Side-chain changes in an antibody Fv against a DUF4398 domain-containing protein

The target was a DUF4398 domain-containing protein: MAGDVKNESSVHVALMLYKARALRTLGLNTAAREVLTAALRKKRGRSEELLRALRYERACLYEDLGQHRRARSEFEKLYAEAPDYEDVAKRLGL

The starting Fv comprised a heavy chain (HC) and a light chain (LC), each numbered sequentially: VH: EVQLVESGGGLVQPGGSLKLSCAASGFTFSDYAMNWVRQAPGKGLEWVARIRDKPYRYDTYYADSVKDRFTISRDDSKNTAYLQMNNLKTEDTAVYYCAREPYGYLHAFDYWGQGTLVTVSS VL: QTVVTQEPSLTVSPGGTVTLTCGSSTGAITTNNYVNWVQQKPGQAPRGLIGSTDNKLSGTPARFSGSLLGGKAALTLSGVQPEDEAEYYCLLTYNWGYVFGGGTKLTVL

Computed backbone of the complex, before any changes:
Amino acid sequence: MAGDVKNESSVHVALMLYKARALRTLGLNTAAREVLTAALRKKRGRSEELLRALRYERACLYEDLGQHRRARSEFEKLYAEAPDYEDVAKRLGL
Amino acid sequence: EVQLVESGGGLVQPGGSLKLSCAASGFTFSDYAMNWVRQAPGKGLEWVARIRDKPYRYDTYYADSVKDRFTISRDDSKNTAYLQMNNLKTEDTAVYYCAREPYGYLHAFDYWGQGTLVTVSS
Amino acid sequence: QTVVTQEPSLTVSPGGTVTLTCGSSTGAITTNNYVNWVQQKPGQAPRGLIGSTDNKLSGTPARFSGSLLGGKAALTLSGVQPEDEAEYYCLLTYNWGYVFGGGTKLTVL
Repeated sequence: MAGDVKNESSVHVALMLYKARALRTLGLNTAAREVLTAALRKKRGRSEELLRALRYERACLYEDLGQHRRARSEFEKLYAEAPDYEDVAKRLGL
Repeated sequence: EVQLVESGGGLVQPGGSLKLSCAASGFTFSDYAMNWVRQAPGKGLEWVARIRDKPYRYDTYYADSVKDRFTISRDDSKNTAYLQMNNLKTEDTAVYYCAREPYGYLHAFDYWGQGTLVTVSS
Repeated sequence: QTVVTQEPSLTVSPGGTVTLTCGSSTGAITTNNYVNWVQQKPGQAPRGLIGSTDNKLSGTPARFSGSLLGGKAALTLSGVQPEDEAEYYCLLTYNWGYVFGGGTKLTVL
């Protein structure tokens, strides 16, 4: 169970992903987005799969928060990197 | 003590319908995506359908072999997932398992039920 | 459609080391595929072992490890026990769903 975790290592970034998911379950979508934004500030030395998972989760939150253009922009970037990633193609209508 | 109990299996004629249930206990059901996986006699595992949890708006996904014939659903108030199977074919004969999928990046099927047998006999 | 290929059978002596592999017809397996490993003993329901390439699930013995190797997913058992005799399936994500491999029957002799 992750408490207030700082974005200082890959372990801390993974815990921030789980914290954001917990906040989404509680309906606290704005807080979840901010957790993911903070987690994404430091990319160097991070796992590519973890960073991609964080970006996907934040894009889903952009949709939930009505930020549809921002969500689509993020899904398009994810698709360009990996066309079979998650349900990104479906979310783009492809 | 996580438990998943499938029910609703049985013998049905080709073209018939059947609805499977997966009753969950020992965990917060609404936090998990749920999956149906089947295993034909003497064969390997085949993924059938997935339904996501509420943060993902209960999105559903299907294997091509069952698309437009099967419908996955859930009732979080009853801690139960369902699989409505229509226009059944003999190749749908299998043990049907439900499996839970933790939220996050794992996409794992960590706990499985014991399965319910569906026999489609022509 | 995507085909996921595993060795049909492998044999290992107790205490030995064996590596099971999982390959995809569509290309190299990456972390985008969130590879899972599932164990099924004869007459039993499956159980999850590994999620997202290398994350051990609850109750998975330390002798099991997951990795990516040469464009394939790999499950390595070090110090194999007789109770590890089972069928092992890999499971990949593709777009909006999952694809199981054909399974590897592991015999411990």

No affinities were measured; all structures and outcomes described here are predictions.

Engineered into the starting sequence, HC Y105F + LC T31S loosened predicted binding. HC Tyr105 had grazed target Ala14, Leu17 and Ala53, while LC Thr31 had rested against target Glu49. Only a hydroxyl and a methyl group were removed, yet the mutant could not be placed reliably, and the contacts left the loss unexplained.

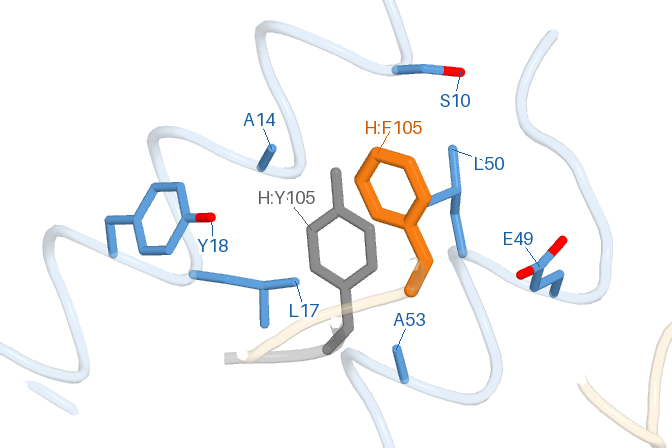
HC Y105F near target Ala14, Leu17 and Ala53, with the old side chain gray, the new one orange and target residues blue. Only one of the repeated predictions is pictured each time, with dashes for its possible hydrogen bonds; the discussion ignores those that don't recur across predictions.

Under HC R52I + LC T31K + LC Y34M, the modelled interaction was disfavoured. HC Arg52 had hydrogen-bonded to target Tyr56 and formed a salt bridge with Asp87, and LC Tyr34 had hydrogen-bonded to target Tyr85 and Glu86. No dependable structure emerged, but isoleucine and methionine lack the polar groups that made those bonds.

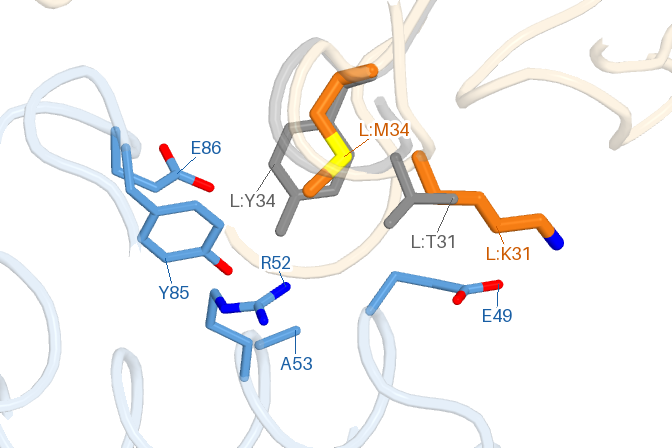
LC Y34M + LC T31K overlaid on the parent pose, beside target Glu49, Tyr85 and Glu86.

The LC T31S + LC N32S + LC W96G mutant was predicted to associate far more readily, and became the parent sequence. LC Ser31 still lay against target Glu49, and LC Ser32 retained a hydrogen bond to target Arg52 and packing on Tyr85. LC Gly96 gave up the tryptophan's contacts with target Asp87 and Lys90 but kept the backbone bond to Glu86. Smaller residues may have let these loops settle more comfortably, although no single change could be credited.

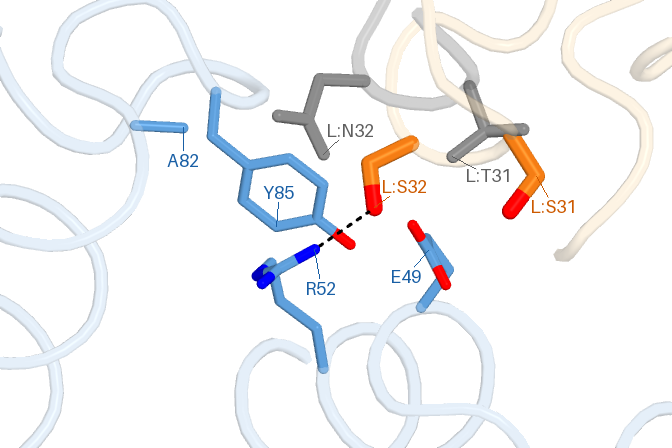
LC N32S + LC T31S with target Glu49, Arg52, Ala82 and Tyr85.

With HC Y103L + LC S32E, the Fv was expected to bind far less tightly, and its placement was uncertain. HC Tyr103 had bonded to the backbone of target Leu17 and leaned on Arg21. Leucine could not supply that bond, and glutamate at LC position 32 may have been repelled by target Glu48 and Glu49.

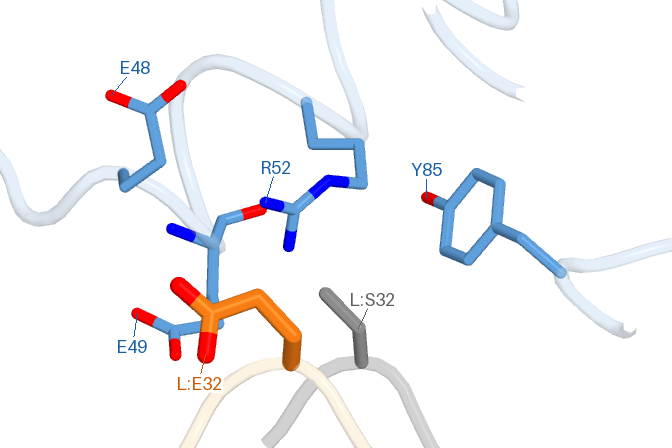
LC S32E overlaid on the parent pose, near target Glu48, Glu49 and Arg52.

Introducing HC Y56W + LC S31Y greatly loosened predicted binding. HC Tyr56 had hydrogen-bonded to target Arg24 and Glu57, whereas tryptophan only packed against target Tyr56, Glu57 and Cys60. HC Arg52 also lost its bonds to target Tyr56 and Asp87, suggesting that the larger ring disturbed CDR-H2. LC Tyr31 maintained contact with target Glu49.

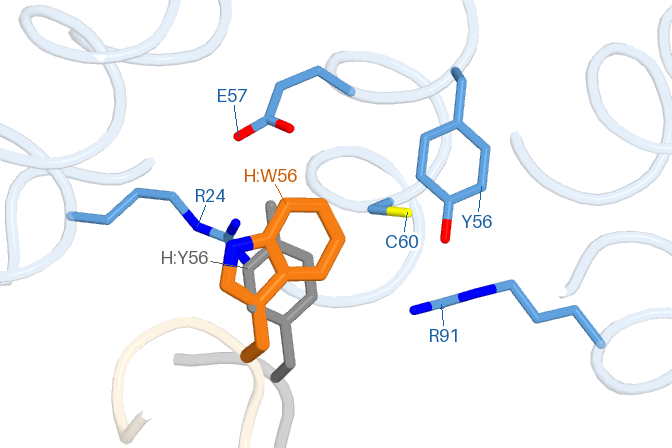
HC Y56W among target Arg24, Tyr56, Glu57 and Cys60.

Under HC P55D + HC Y56N, the computed interaction was strongly disfavoured, with no convincing complex. Both original residues had packed against target Arg24 and hydrogen-bonded to it, the proline through its backbone. Exchanging two rings for short polar groups probably removed the surface on which that arginine lay.

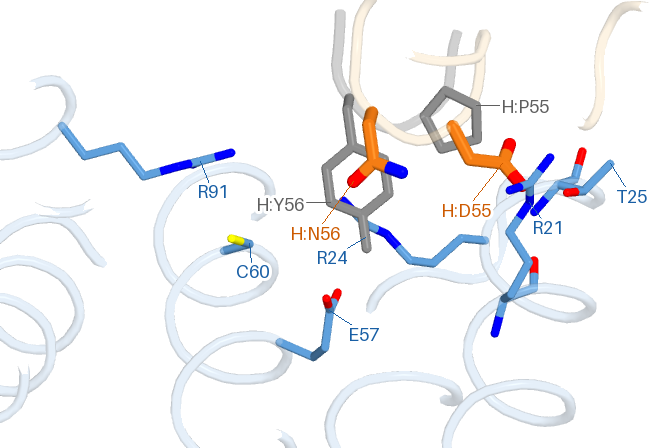
HC P55D + HC Y56N overlaid on the parent pose, near target Arg24 and Glu57.

The HC Y103Q + LC S32T + LC G96K mutant was predicted to associate far less readily than the parent sequence. It removed the ring that had met target Arg21 and enlarged two small LC residues beside target Tyr85 and Glu86. Crowding was plausible, but there was no reliable model to confirm it.

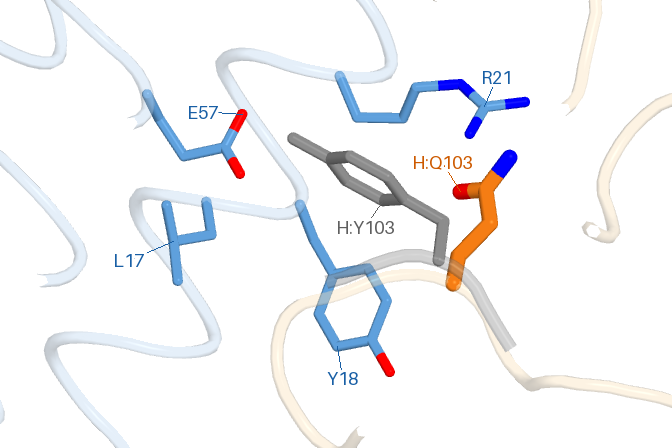
HC Y103Q overlaid on the parent pose, near target Leu17, Tyr18 and Arg21.

With HC R57Y + LC G96H, binding was expected to be much weaker. Neutral tyrosine could not reproduce the salt bridge from HC Arg57 to target Asp64, and histidine added bulk where LC Gly96 had met the backbone of target Glu86. The new contacts remained unresolved.

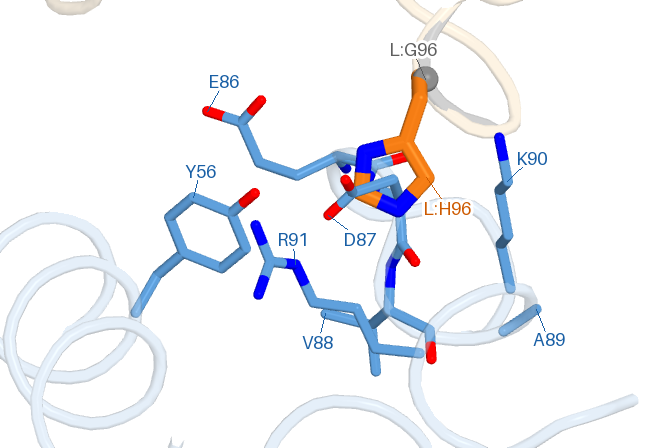
LC G96H overlaid on the parent pose, near target Glu86, Asp87 and Lys90.

Engineered into the parent sequence, HC D59E + LC Y34H loosened modelled binding. HC Glu59 reached target Arg91 to form a salt bridge but, like the aspartate, sat near the similarly charged target Asp87. LC His34 only brushed target Tyr85, which tyrosine had both bonded to and packed against. Elsewhere, LC Asn33 gained a hydrogen bond to target Asp84 and HC Tyr56 lost one to target Arg24. The losses apparently outweighed the gains.

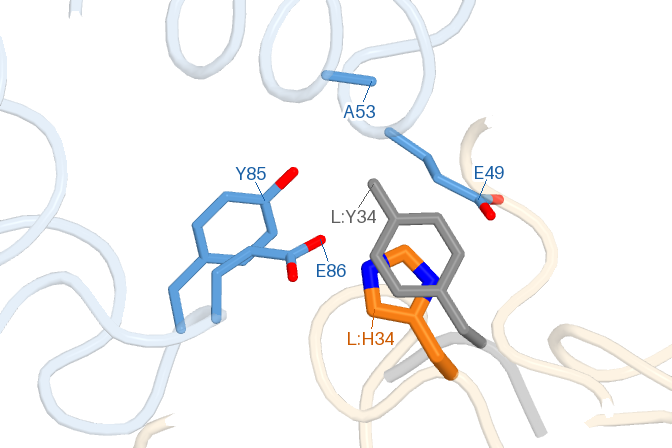
LC Y34H with target Glu49, Tyr85 and Glu86.

Under HC Y105F + HC H107P + LC S32D, the predicted interaction was heavily disfavoured, and no binding geometry was established. Proline could not replace the hydrogen bond from HC His107 to target Glu86 and may have distorted CDR-H3. The aspartate brought negative charge toward target Glu48 and Glu49.

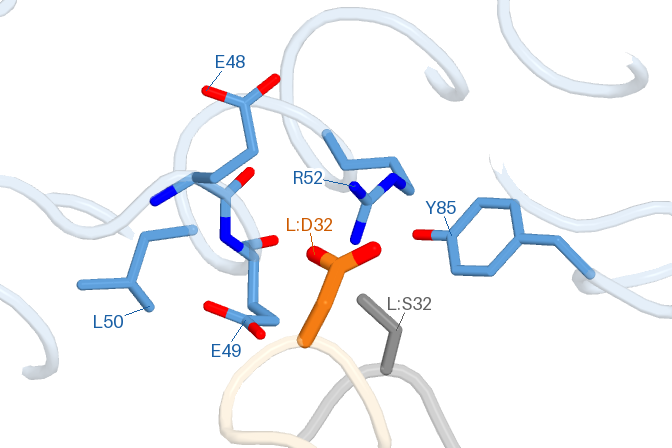
LC S32D overlaid on the parent pose, near target Glu48, Glu49 and Arg52.

The HC H107Y + LC S32E mutant was computed to associate far less readily. The original residues had hydrogen-bonded to target Glu86 and Arg52, respectively. Although glutamate might have paired with that arginine, the neighbouring target acids could have opposed it; the complex was too uncertain to tell.

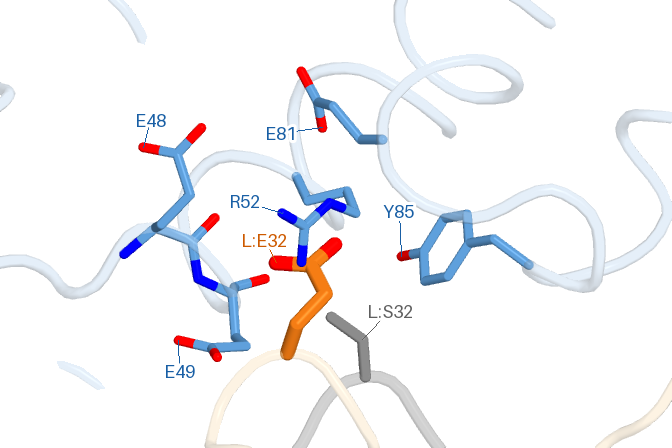
LC S32E overlaid on the parent pose, near target Glu49, Arg52 and Glu81.

With HC R52Q + HC D59Y + HC Y103H, the Fv was expected to bind far less tightly. Replacing HC Asp59 removed a like charge near target Asp87, but replacing HC Arg52 removed that acid's salt-bridge partner. Histidine may also have fallen short of the target Leu17 backbone, though the new contacts were not trustworthy.

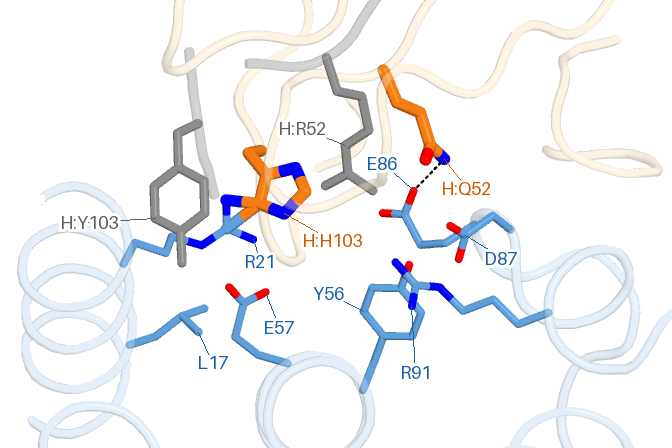
HC Y103H + HC R52Q with target Leu17, Arg21, Tyr56 and Asp87.

Introducing HC Y103L + HC Y105F loosened predicted binding. HC Leu103 lay against target Tyr18, abandoning Leu17 and Arg21, while HC Phe105 went from tyrosine's glancing contacts to packing on target Glu49, Leu50 and Ala53. HC Arg50 gained a salt bridge to target Glu86, but HC Arg52 lost its bonds to target Tyr56 and Asp87, suggesting an unprofitable shift of the interface.

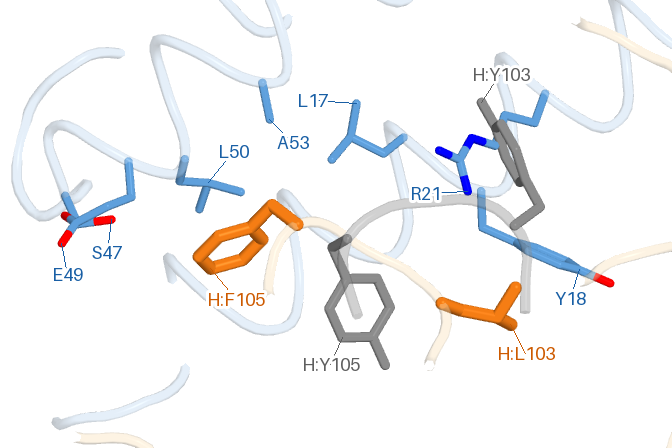
HC Y103L + HC Y105F with target Tyr18, Arg21, Glu49 and Leu50.

Under HC Y56N + HC Y105F, the modelled interaction was disfavoured. HC Asn56 preserved the hydrogen bond to target Arg24 but lost the bond to Glu57 and the ring's packing on both. New contacts between HC Phe105 and target Glu49 and Leu50 seemed insufficient compensation.

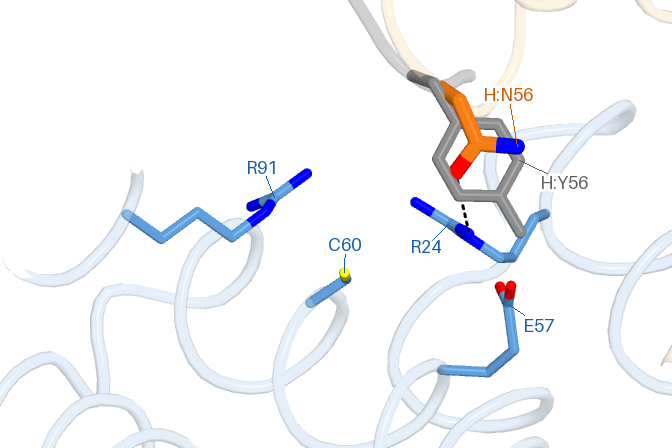
HC Y56N with target Arg24 and Glu57.

The HC D31Q + HC D53Q + LC S32E mutant was predicted to associate far less readily and could not be positioned with confidence. Target Arg21 had been held by the backbone of HC Asp31 and a salt bridge from HC Asp53. Neutralising that pair probably reduced attraction to the arginine, although the LC glutamate may also have contributed.

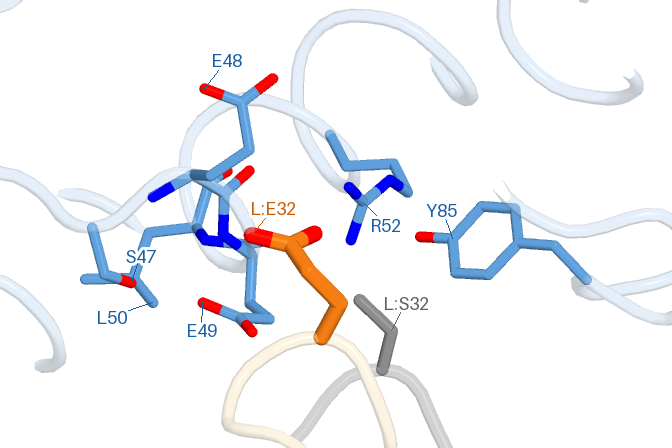
LC S32E overlaid on the parent pose, near target Glu49, Arg52 and Tyr85.

With HC Y56N + LC Y34G, binding was expected to be much weaker. HC Asn56 again held only target Arg24, while LC Gly34 made no lasting contact where tyrosine had engaged target Tyr85. LC Ser32 also lost its packing on Tyr85 and its hydrogen bond to target Arg52, so the LC Tyr34 ring may have helped to position its loop.

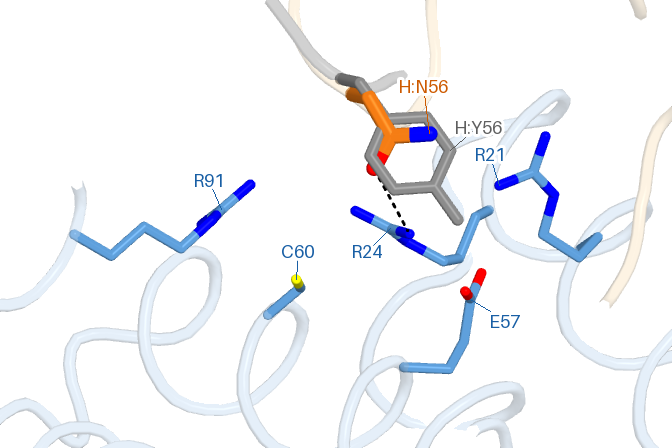
HC Y56N with target Arg21, Arg24 and Glu57.

Engineered into the parent sequence, LC S52T + LC T53Q tightened predicted binding, and both changes were carried forward. Neither original residue had contacted the target consistently. LC Thr52 now grazed target Glu49, and LC Gln53 hydrogen-bonded to it, presumably because the longer amide could span the gap. LC Tyr34 also packed on Glu49 and LC Asn33 bonded to target Asp84, while LC Ser32 released target Arg52.

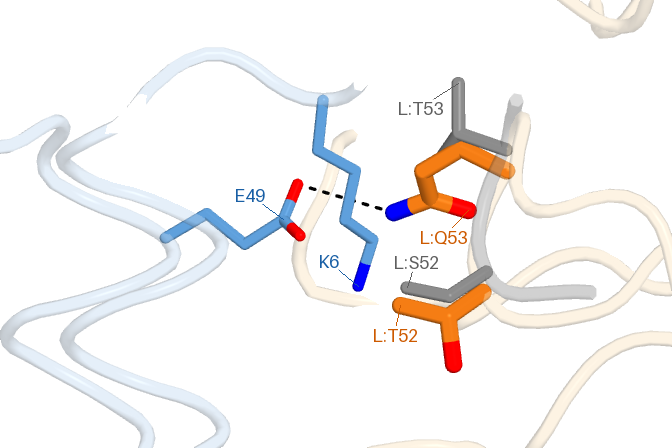
LC S52T + LC T53Q with target Lys6 and Glu49.

Under HC R52K + HC Y105K, the computed interaction was strongly disfavoured, leaving no credible pose. In the new parent sequence, HC Tyr105 had packed against target Leu17, Glu49, Leu50 and Ala53 and hydrogen-bonded to Glu49. Lysine probably suited this largely apolar patch poorly, and at HC position 52 it kept the charge but lacked the branched group that had bridged target Tyr56 and Asp87.

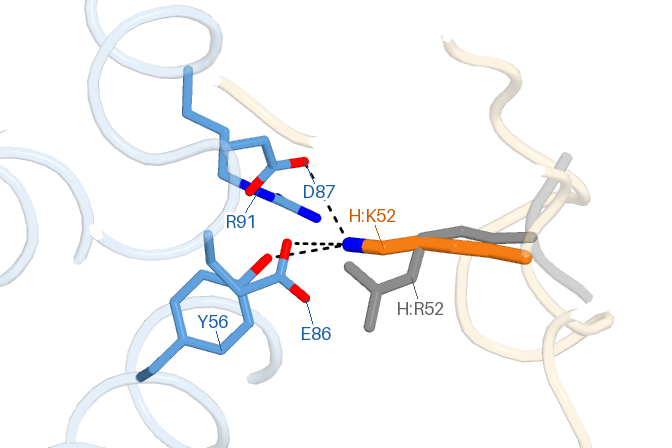
HC R52K with target Tyr56, Asp87 and Arg91.

The best design, predicted to bind far more tightly than the starting Fv, carried T31S + N32S + S52T + T53Q + W96G, all in the LC: VH: EVQLVESGGGLVQPGGSLKLSCAASGFTFSDYAMNWVRQAPGKGLEWVARIRDKPYRYDTYYADSVKDRFTISRDDSKNTAYLQMNNLKTEDTAVYYCAREPYGYLHAFDYWGQGTLVTVSS VL: QTVVTQEPSLTVSPGGTVTLTCGSSTGAITSSNYVNWVQQKPGQAPRGLIGTQDNKLSGTPARFSGSLLGGKAALTLSGVQPEDEAEYYCLLTYNGGYVFGGGTKLTVL

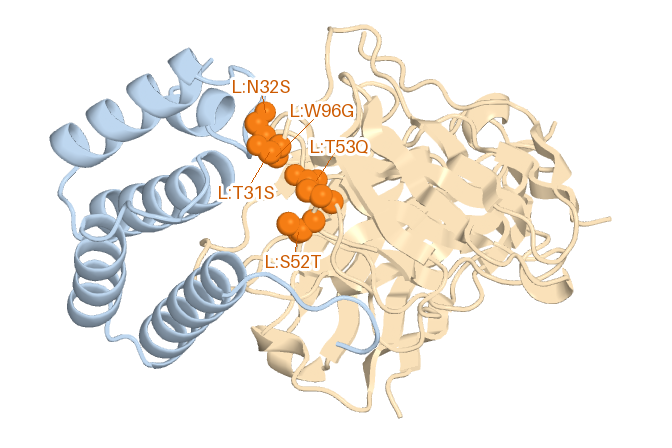
The final complex, with the target pale blue, the binder pale orange and side chains differing from the start as orange spheres.

Because every mutant combined changes, preferences at single positions remained inferences. The predictions favoured complementary charges in CDR-H2, with HC Arg52, Asp53 and Arg57 facing target Asp87, Arg21 and Asp64, respectively. They favoured tyrosines able both to pack and to hydrogen-bond at HC positions 56, 103 and 105 and LC position 34, together with HC Pro55 against target Arg24 and HC His107 against target Glu86. In the LC, they favoured serines at positions 31 and 32, glycine at 96 beside the target backbone, and threonine at 52 with a glutamine at 53 reaching target Glu49. They argued against acids at LC position 32, renewed bulk at LC positions 31 and 96, and replacement of the interface tyrosines or HC Arg52, even by chemically similar residues.